A nanobody against ribosomal protein L7ae

The surface covered by this nanobody lay mainly along the N-terminal helix of 50S ribosomal protein L7ae from Bacillaceae, where leucines sat among polar and positively charged side chains. All structures and outcomes described here were computed, with each design judged at its predicted interface, and none was measured.

Target sequence: MTQKQLNLLGLMQRAGRLTTGEELVVKSVQSGKAAAVVLAEDAGDAVKKKVTDKCRYYNVPVVQAGSREDLGAAVGKEMRVTLAILDEGFAKAFLKLSEGQESS

Starting nanobody sequence: QVQLQESGGGSVQAGGSLRLSCVASGSTFIDLDFDWYRQAPGKQRELVAGIVGDDYTAYGDFVKGRFTISRDNAKNTVYLQMDSLKPEDTAVYYCAALDSRRVDGRAAYWGHGTQVTVSS

Predicted complex (target, then binder):
Amino acid sequence: MTQKQLNLLGLMQRAGRLTTGEELVVKSVQSGKAAAVVLAEDAGDAVKKKVTDKCRYYNVPVVQAGSREDLGAAVGKEMRVTLAILDEGFAKAFLKLSEGQESS
Amino acid sequence: QVQLQESGGGSVQAGGSLRLSCVASGSTFIDLDFDWYRQAPGKQRELVAGIVGDDYTAYGDFVKGRFTISRDNAKNTVYLQMDSLKPEDTAVYYCAALDSRRVDGRAAYWGHGTQVTVSS
């Protein structure tokens, strides 16, 4: 994850446009509030599969980016496995940066 | 080490426009990201707008397309263009800067604020 991506997540958090935590992220996907989901690259395989399958079912874009430490730091927390972006404009901006920085 | 000075506040009738400026000094401007916050009497401070890099922006829900944040790197200045102003926009507006090379989730430097008053 680039420093610009981390800073953009920080802005989203300050603007109230993120939710964190596996349960809350899944709920936001199911309710249609999530515009995109970010998974830490070092998240466990079970969590990755669960979240990715939910996103696929509800047609929510999902991207793996950064470590649990990166996601935690971006939102002023310790470690975070996953985040949901709750704003379509922010989601598009983040996904565009991820296309330019795609590692897989 | 970064100093921020807001200007451009004042009184305006509802429906009017103002442009706030924030001049930064004391550090390399391009290494900073910026937010505008506001605080009305008796209310908590709230994010109005933020800019990451040159072109990634966000706005508080209450903005609803009325405000635009921008930056001019040659002038070391950040702007908040405020259109279609409402009485509820009355507040002190603060410029805040964040070191774009560090992630801590909080603004590192704050200006002193500029008053915006919108009369009906």

Residues are numbered sequentially along each chain, without an antibody numbering scheme. Every mutation was made in the nanobody, on the best design so far, called the template. At the start, CDR2 covered the target's Leu8, Leu11 and Phe90, CDR3 reached its Leu6 and Asn7, and the binder's Asp35 and Asp61 formed salt bridges with its Arg14 and Arg17, respectively.

In the first trial, Val52 to Thr in CDR2 with Arg101 to Ala in CDR3 was predicted to reduce affinity relative to the template. Val52 had rested against the target's Asn7 and Leu11, whereas threonine kept only Leu11. Position 101 grazed the target's Gln3 either way. The binder's Asp54 gained contact with Lys4, but its Tyr56, Ser100 and Val103 lost contacts with Lys4, Asn7 and Leu6, respectively. A hydroxyl may have suited this greasy spot less than a methyl, though either mutation could have been responsible.

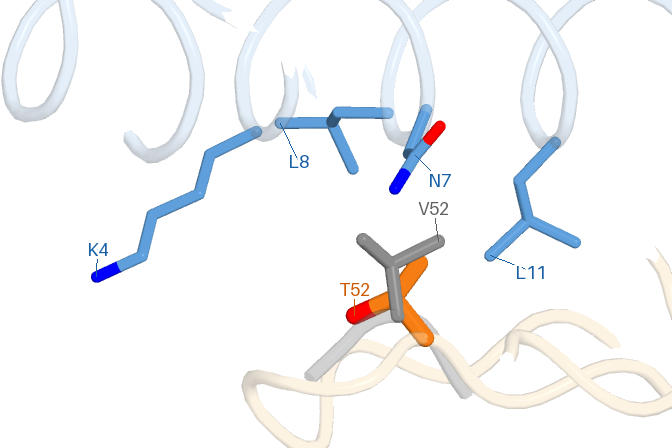
Val52 to Thr beside the target's Asn7 and Leu11, with the old side chain gray, the new one orange and target residues blue. Only one of the repeated predictions is pictured each time, with dashes for its possible hydrogen bonds; only those that persist from model to model count as bonds in the text.

With Val103 to Ile and Gly105 to Asn, both in CDR3, the binder was modelled to bind about as tightly as the template. Isoleucine kept valine's contacts with the target's Leu6 and Ala74 and added Ala73. Gly105 had brushed the target's Arg14, while asparagine found no consistent partner. The extra hydrophobic contact brought no net gain, and the template stayed.

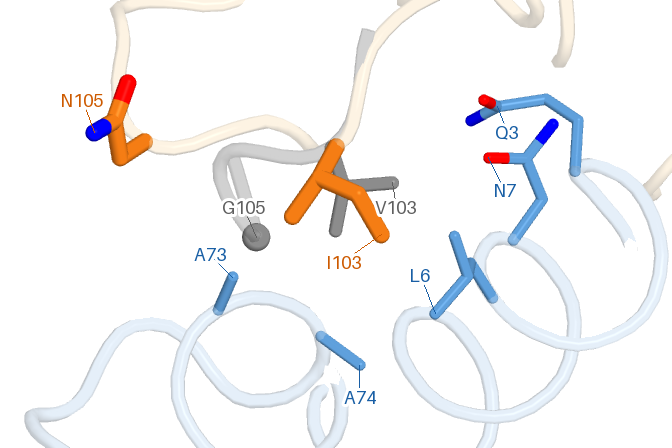
Val103 to Ile and Gly105 to Asn, with the target's Leu6, Asn7, Ala73 and Ala74.

The pairing of Val52 to Pro with Arg101 to Lys fell far below the template in predicted binding. The variant could not be placed reliably on the target, leaving no new contacts to read. Lysine preserved the charge at a peripheral position, so proline was the likelier cause: it restricts the backbone and may have distorted CDR2 where valine had met the target's Asn7 and Leu11.

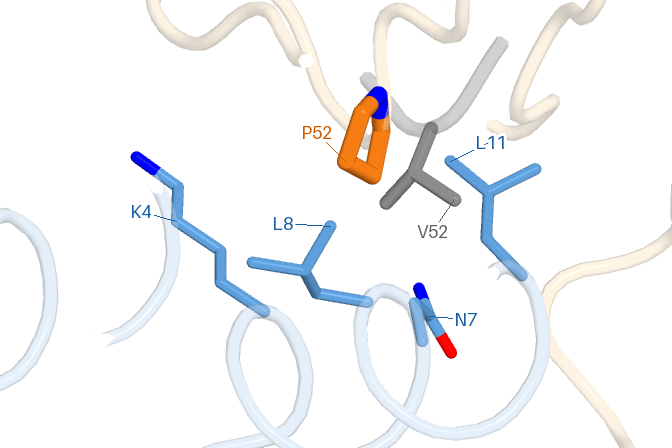
Val52 to Pro, with the target's Lys4, Asn7, Leu8 and Leu11.

For the variant carrying Gly50 to His in CDR2 and Asp104 to Asn in CDR3, predicted binding was far weaker than the template's. No dependable bound arrangement emerged. Gly50 had only skimmed the target's Leu11, and Asp104 its Gly76. A glycine with little contact can still matter by leaving room, and histidine may have crowded Leu11, although the lost charge at 104 could also have contributed.

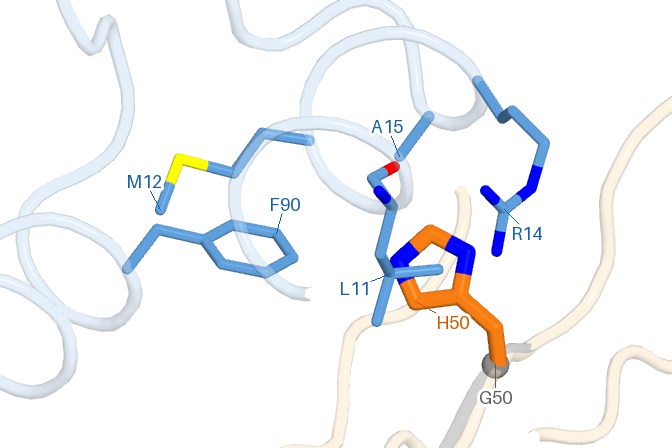
Gly50 to His, laid onto the earlier design's pose, near the target's Leu11, Arg14 and Phe90.

Leu98 to Val with Ser100 to Ala, both in CDR3, was expected to lower affinity. The shorter valine lost leucine's light touch on the target's Arg14. Alanine kept the hydrogen bond to the target's Asn7 and added one to Gln3, since these used the backbone and needed no serine hydroxyl. Reduced reach at 98 was a possible cause, but the contacts did not clearly explain the decline.

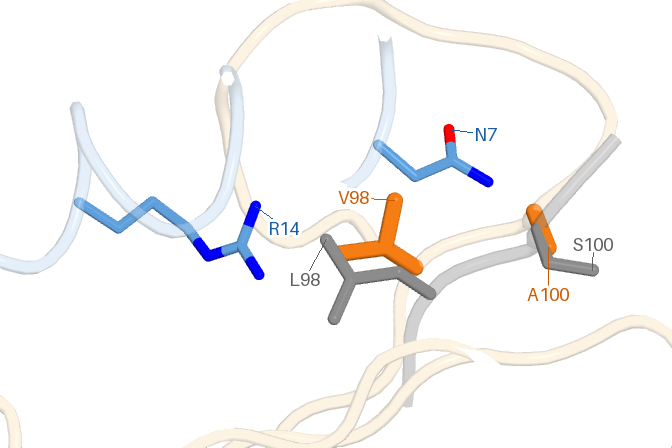
Ser100 to Ala and Leu98 to Val, with the target's Asn7 and Arg14.

Given Gly50 to Leu and Thr57 to Leu in CDR2, the binder was predicted to bind far more loosely. Its position on the target became uncertain. Both original residues had lightly touched the target's Leu11, and Thr57 also its Phe90. Leucine would seem a good match for such hydrophobic neighbours, but there may have been no space for it at 50.

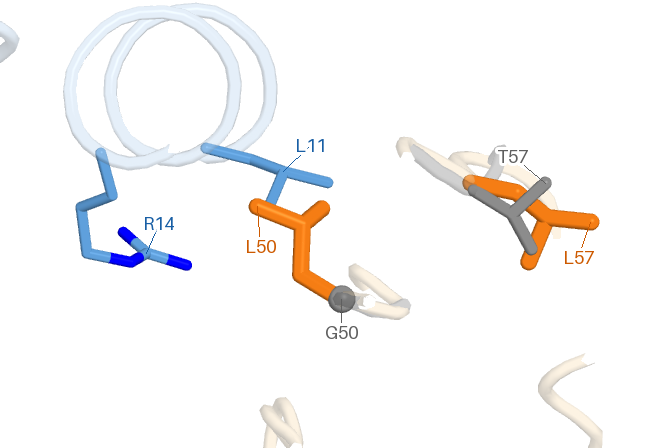
Gly50 to Leu and Thr57 to Leu, laid onto the earlier design's pose, with the target's Leu11 and Arg14.

Asp35 to Glu in CDR1, together with Ala58 to Ser in CDR2, underperformed the template in the predictions. Glutamate retained the salt bridge to the target's Arg14 and also leaned against Arg14 and Leu11. Serine kept alanine's contacts with Leu11 and Phe90, and the binder's Val52 gained Leu8. The contacts alone therefore did not explain the loss. Bringing polar groups against hydrophobic ones may have cost more in displaced water than it returned.

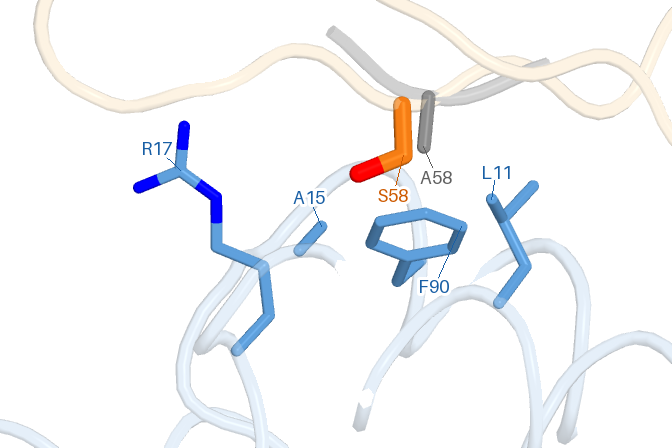
Ala58 to Ser, with the target's Leu11, Ala15, Arg17 and Phe90.

The computed binding of the variant with Asp35 to Tyr and Gly50 to Val was far weaker than the template's. It yielded no trustworthy complex. Tyrosine removed the charge that had paired with the target's Arg14, and valine added branched bulk near its Leu11. Either could have been enough.

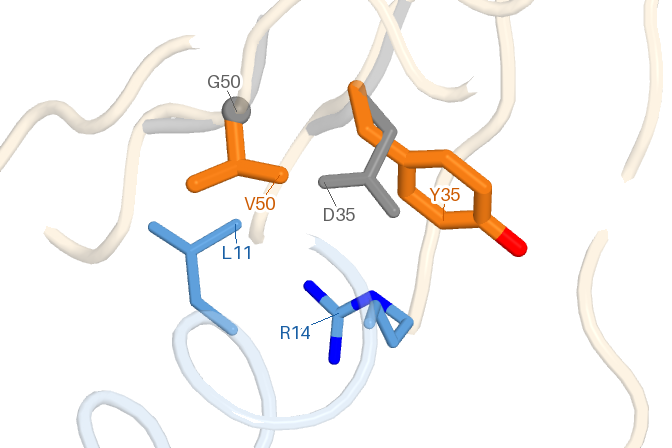
Asp35 to Tyr and Gly50 to Val, laid onto the earlier design's pose, with the target's Leu11 and Arg14.

Gly105 to Gln, made alone, was predicted to enhance affinity over the template. Where glycine had only brushed the target's Arg14, glutamine formed a hydrogen bond with Asn7, and the binder's Arg102 gained a backbone hydrogen bond to Gln3. Amides pair well because each can both donate and accept, and glutamine apparently had the reach that the earlier asparagine lacked. This design became the template.

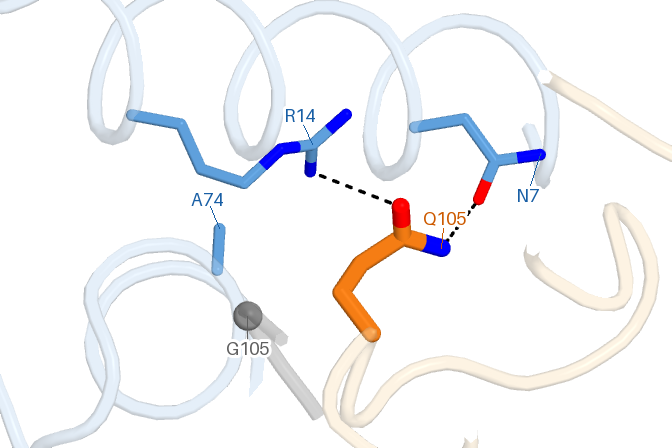
Gly105 to Gln, with the target's Asn7, Arg14 and Ala74.

With Gly50 to Tyr and Thr57 to Asn, the binder was modelled to hold the target far more loosely than the new template did. The light contacts with the target's Leu11 and Phe90 gave way to an unreliable placement. Histidine, leucine, valine and tyrosine at 50 had now all accompanied this result, each with a different companion mutation, which pointed to a lack of room there.

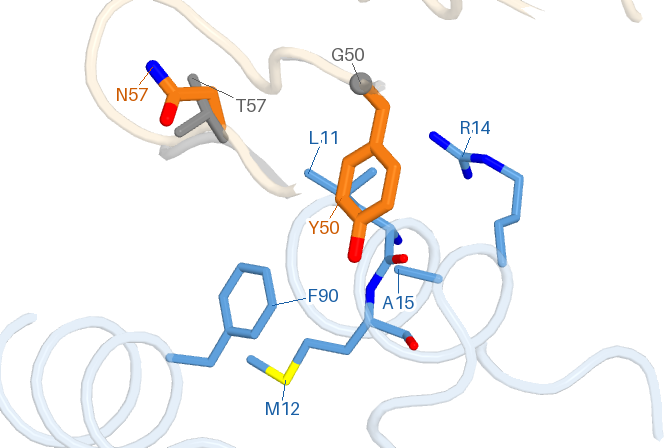
Gly50 to Tyr and Thr57 to Asn, laid onto the earlier design's pose, near the target's Leu11, Arg14 and Phe90.

Gly53 to Asp in CDR2 with Leu98 to Ile outperformed the template in predicted binding. Gly53 had lacked a regular partner, whereas aspartate formed a salt bridge with the target's Lys4. Isoleucine settled against Arg14, which leucine had only grazed. The binder's Asp35 also nestled against that arginine, while framework Leu47 lost contact with it. Charge pairing and a closer fit were both plausible contributors, and both mutations were carried forward.

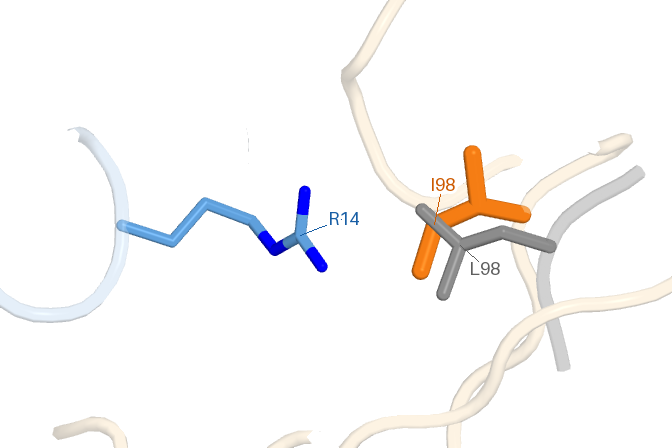
Leu98 to Ile beside the target's Arg14.

For Tyr56 to His in CDR2 with Ser100 to Thr, the expected binding was far weaker than the template's. Tyrosine had spanned the target's Lys4, Leu8 and Ala93, but the smaller, more polar histidine reached only Leu8. Threonine kept the backbone hydrogen bond to Gln3 but traded the one to Asn7 for simple contact. The binder's Arg102 also lost its bond to Gln3, and its Val103 and Gln105 lost Leu6. Both loops seemed to have loosened, so neither mutation could be singled out.

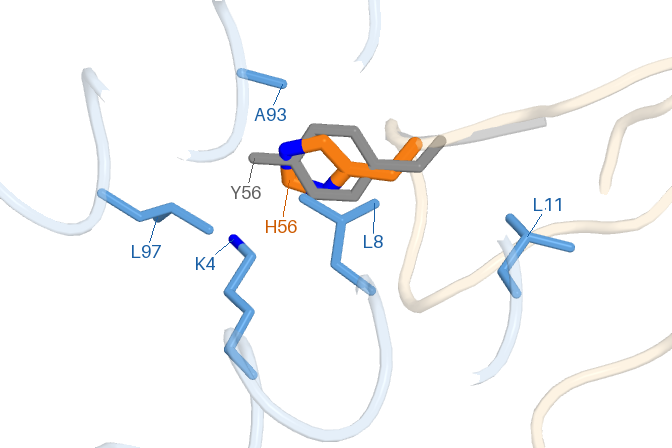
Tyr56 to His, with the target's Lys4, Leu8, Leu11, Ala93 and Leu97.

Thr57 to Ile with Val103 to Thr was predicted to preserve affinity, and the template was kept. Isoleucine skimmed the target's Leu11 and Phe90 as threonine had, and Thr103 lay against Leu6 as valine had. Both positions appeared to tolerate a change in polarity. Accepting isoleucine at 57 also supported the idea that the earlier paired losses had come from position 50.

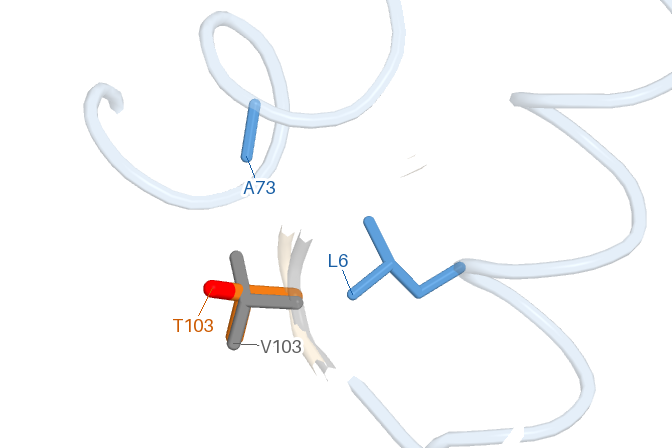
Val103 to Thr, with the target's Leu6 and Ala73.

Carrying Val103 to Lys and Ala107 to Pro in CDR3, the binder was computed to bind more tightly than the template. Lysine kept the contact with the target's Leu6 and added a salt bridge to Asp70, a dual role suited to a long hydrocarbon chain with a charged tip. Proline rested against Arg14, where alanine had made no lasting contact, and may also have stiffened the loop. Their separate shares were unknown, and both entered the template.

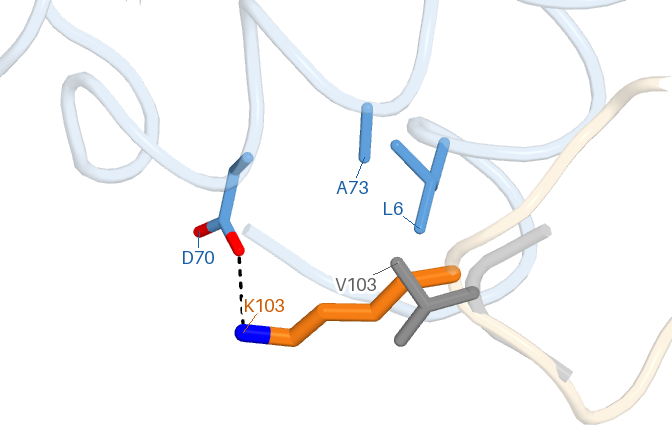
Val103 to Lys, with the target's Leu6, Asp70 and Ala73.

Returning Lys103 to Val while changing Gln105 to Asn left the design behind the template in the predictions. Valine gave up the target's Leu6 and Asp70 and merely grazed Gln3 and Ala73. Glutamine had lain against Leu6, Asn7, Gly10 and Ala74, with a hydrogen bond to Asn7. Asparagine retained only Gly10 and the backbone hydrogen bond to Arg14. Both replacements seemed too short to do the same work, and neither was kept.

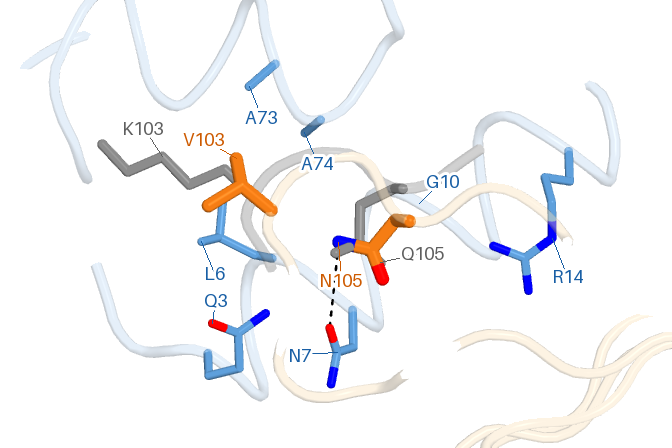
Gln105 to Asn and Lys103 to Val, with the target's Leu6, Asn7, Gly10, Arg14 and Ala74.

With Ile51 to Thr alone in CDR2, modelled binding was on par with the template's. Isoleucine had made only glancing contact with the target's Leu11, and threonine did likewise with Leu11 and Arg14. This side chain apparently contributed little to the interface, and the template stood.

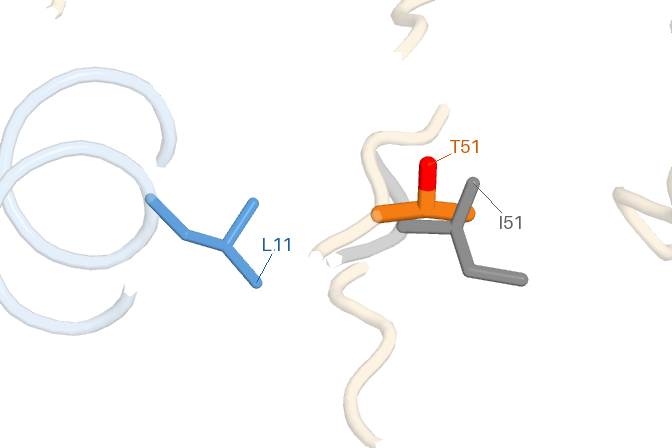
Ile51 to Thr near the target's Leu11.

Asp35 to Phe with Ser100 to Glu was predicted to reduce affinity greatly, and no credible bound structure was obtained. Phenylalanine could not replace the salt bridge to the target's Arg14. Glutamate added bulk and charge where the binder's backbone had bonded to Gln3 and Asn7. Either could have disturbed the fit, and both were discarded.

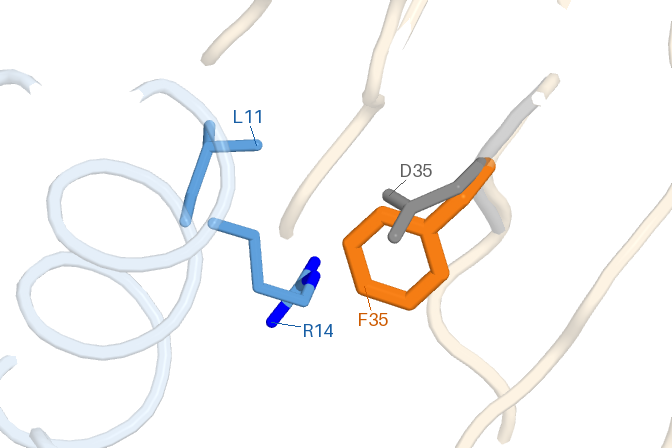
Asp35 to Phe, laid onto the earlier design's pose, with the target's Leu11 and Arg14.

The best design overall combined Gly53 to Asp, Leu98 to Ile, Val103 to Lys, Gly105 to Gln and Ala107 to Pro. It was predicted to bind far better than the starting nanobody, through a confidently modelled interface.

Final nanobody sequence: QVQLQESGGGSVQAGGSLRLSCVASGSTFIDLDFDWYRQAPGKQRELVAGIVDDDYTAYGDFVKGRFTISRDNAKNTVYLQMDSLKPEDTAVYYCAAIDSRRKDQRPAYWGHGTQVTVSS

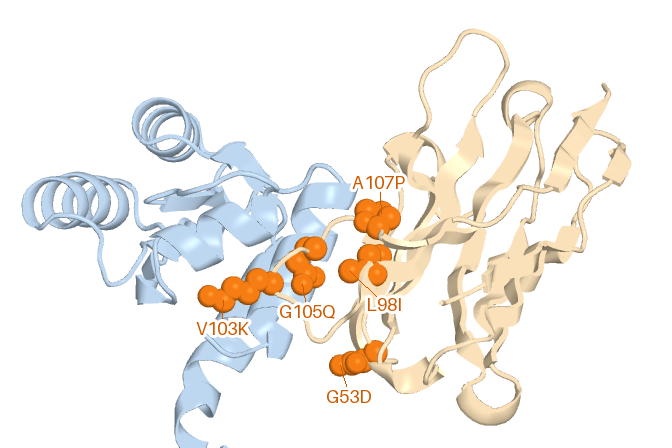
The whole final complex, with the target pale blue, the binder pale orange and the side chains that differ from the start as orange spheres.

The predictions favored a binder that met the target's charges with opposite ones: Asp35 for Arg14, Asp61 for Arg17, Asp53 and Asp55 for Lys4, and Lys103 for Asp70. They favored compact nonpolar residues, Val52 and Ala58, over the target's Leu11, with Ala58 also meeting Phe90, and a large aromatic, Tyr56, across its Leu8, Ala93 and Leu97. In CDR3, they favored Ile98 and Pro107 against the target's Arg14, serine at 100 with its backbone bonded to Gln3 and Asn7, and an amide long enough to reach Asn7, Gln105, the only gain shown in isolation.

Binder positions 51 and 57 looked more forgiving. The changes to avoid, all inferred from paired mutations, were adding a side chain at Gly50, replacing Asp35 or Ser100, putting proline at 52 or polar groups at 52 and 58, and shortening the side chains at 56, 98, 103 or 105.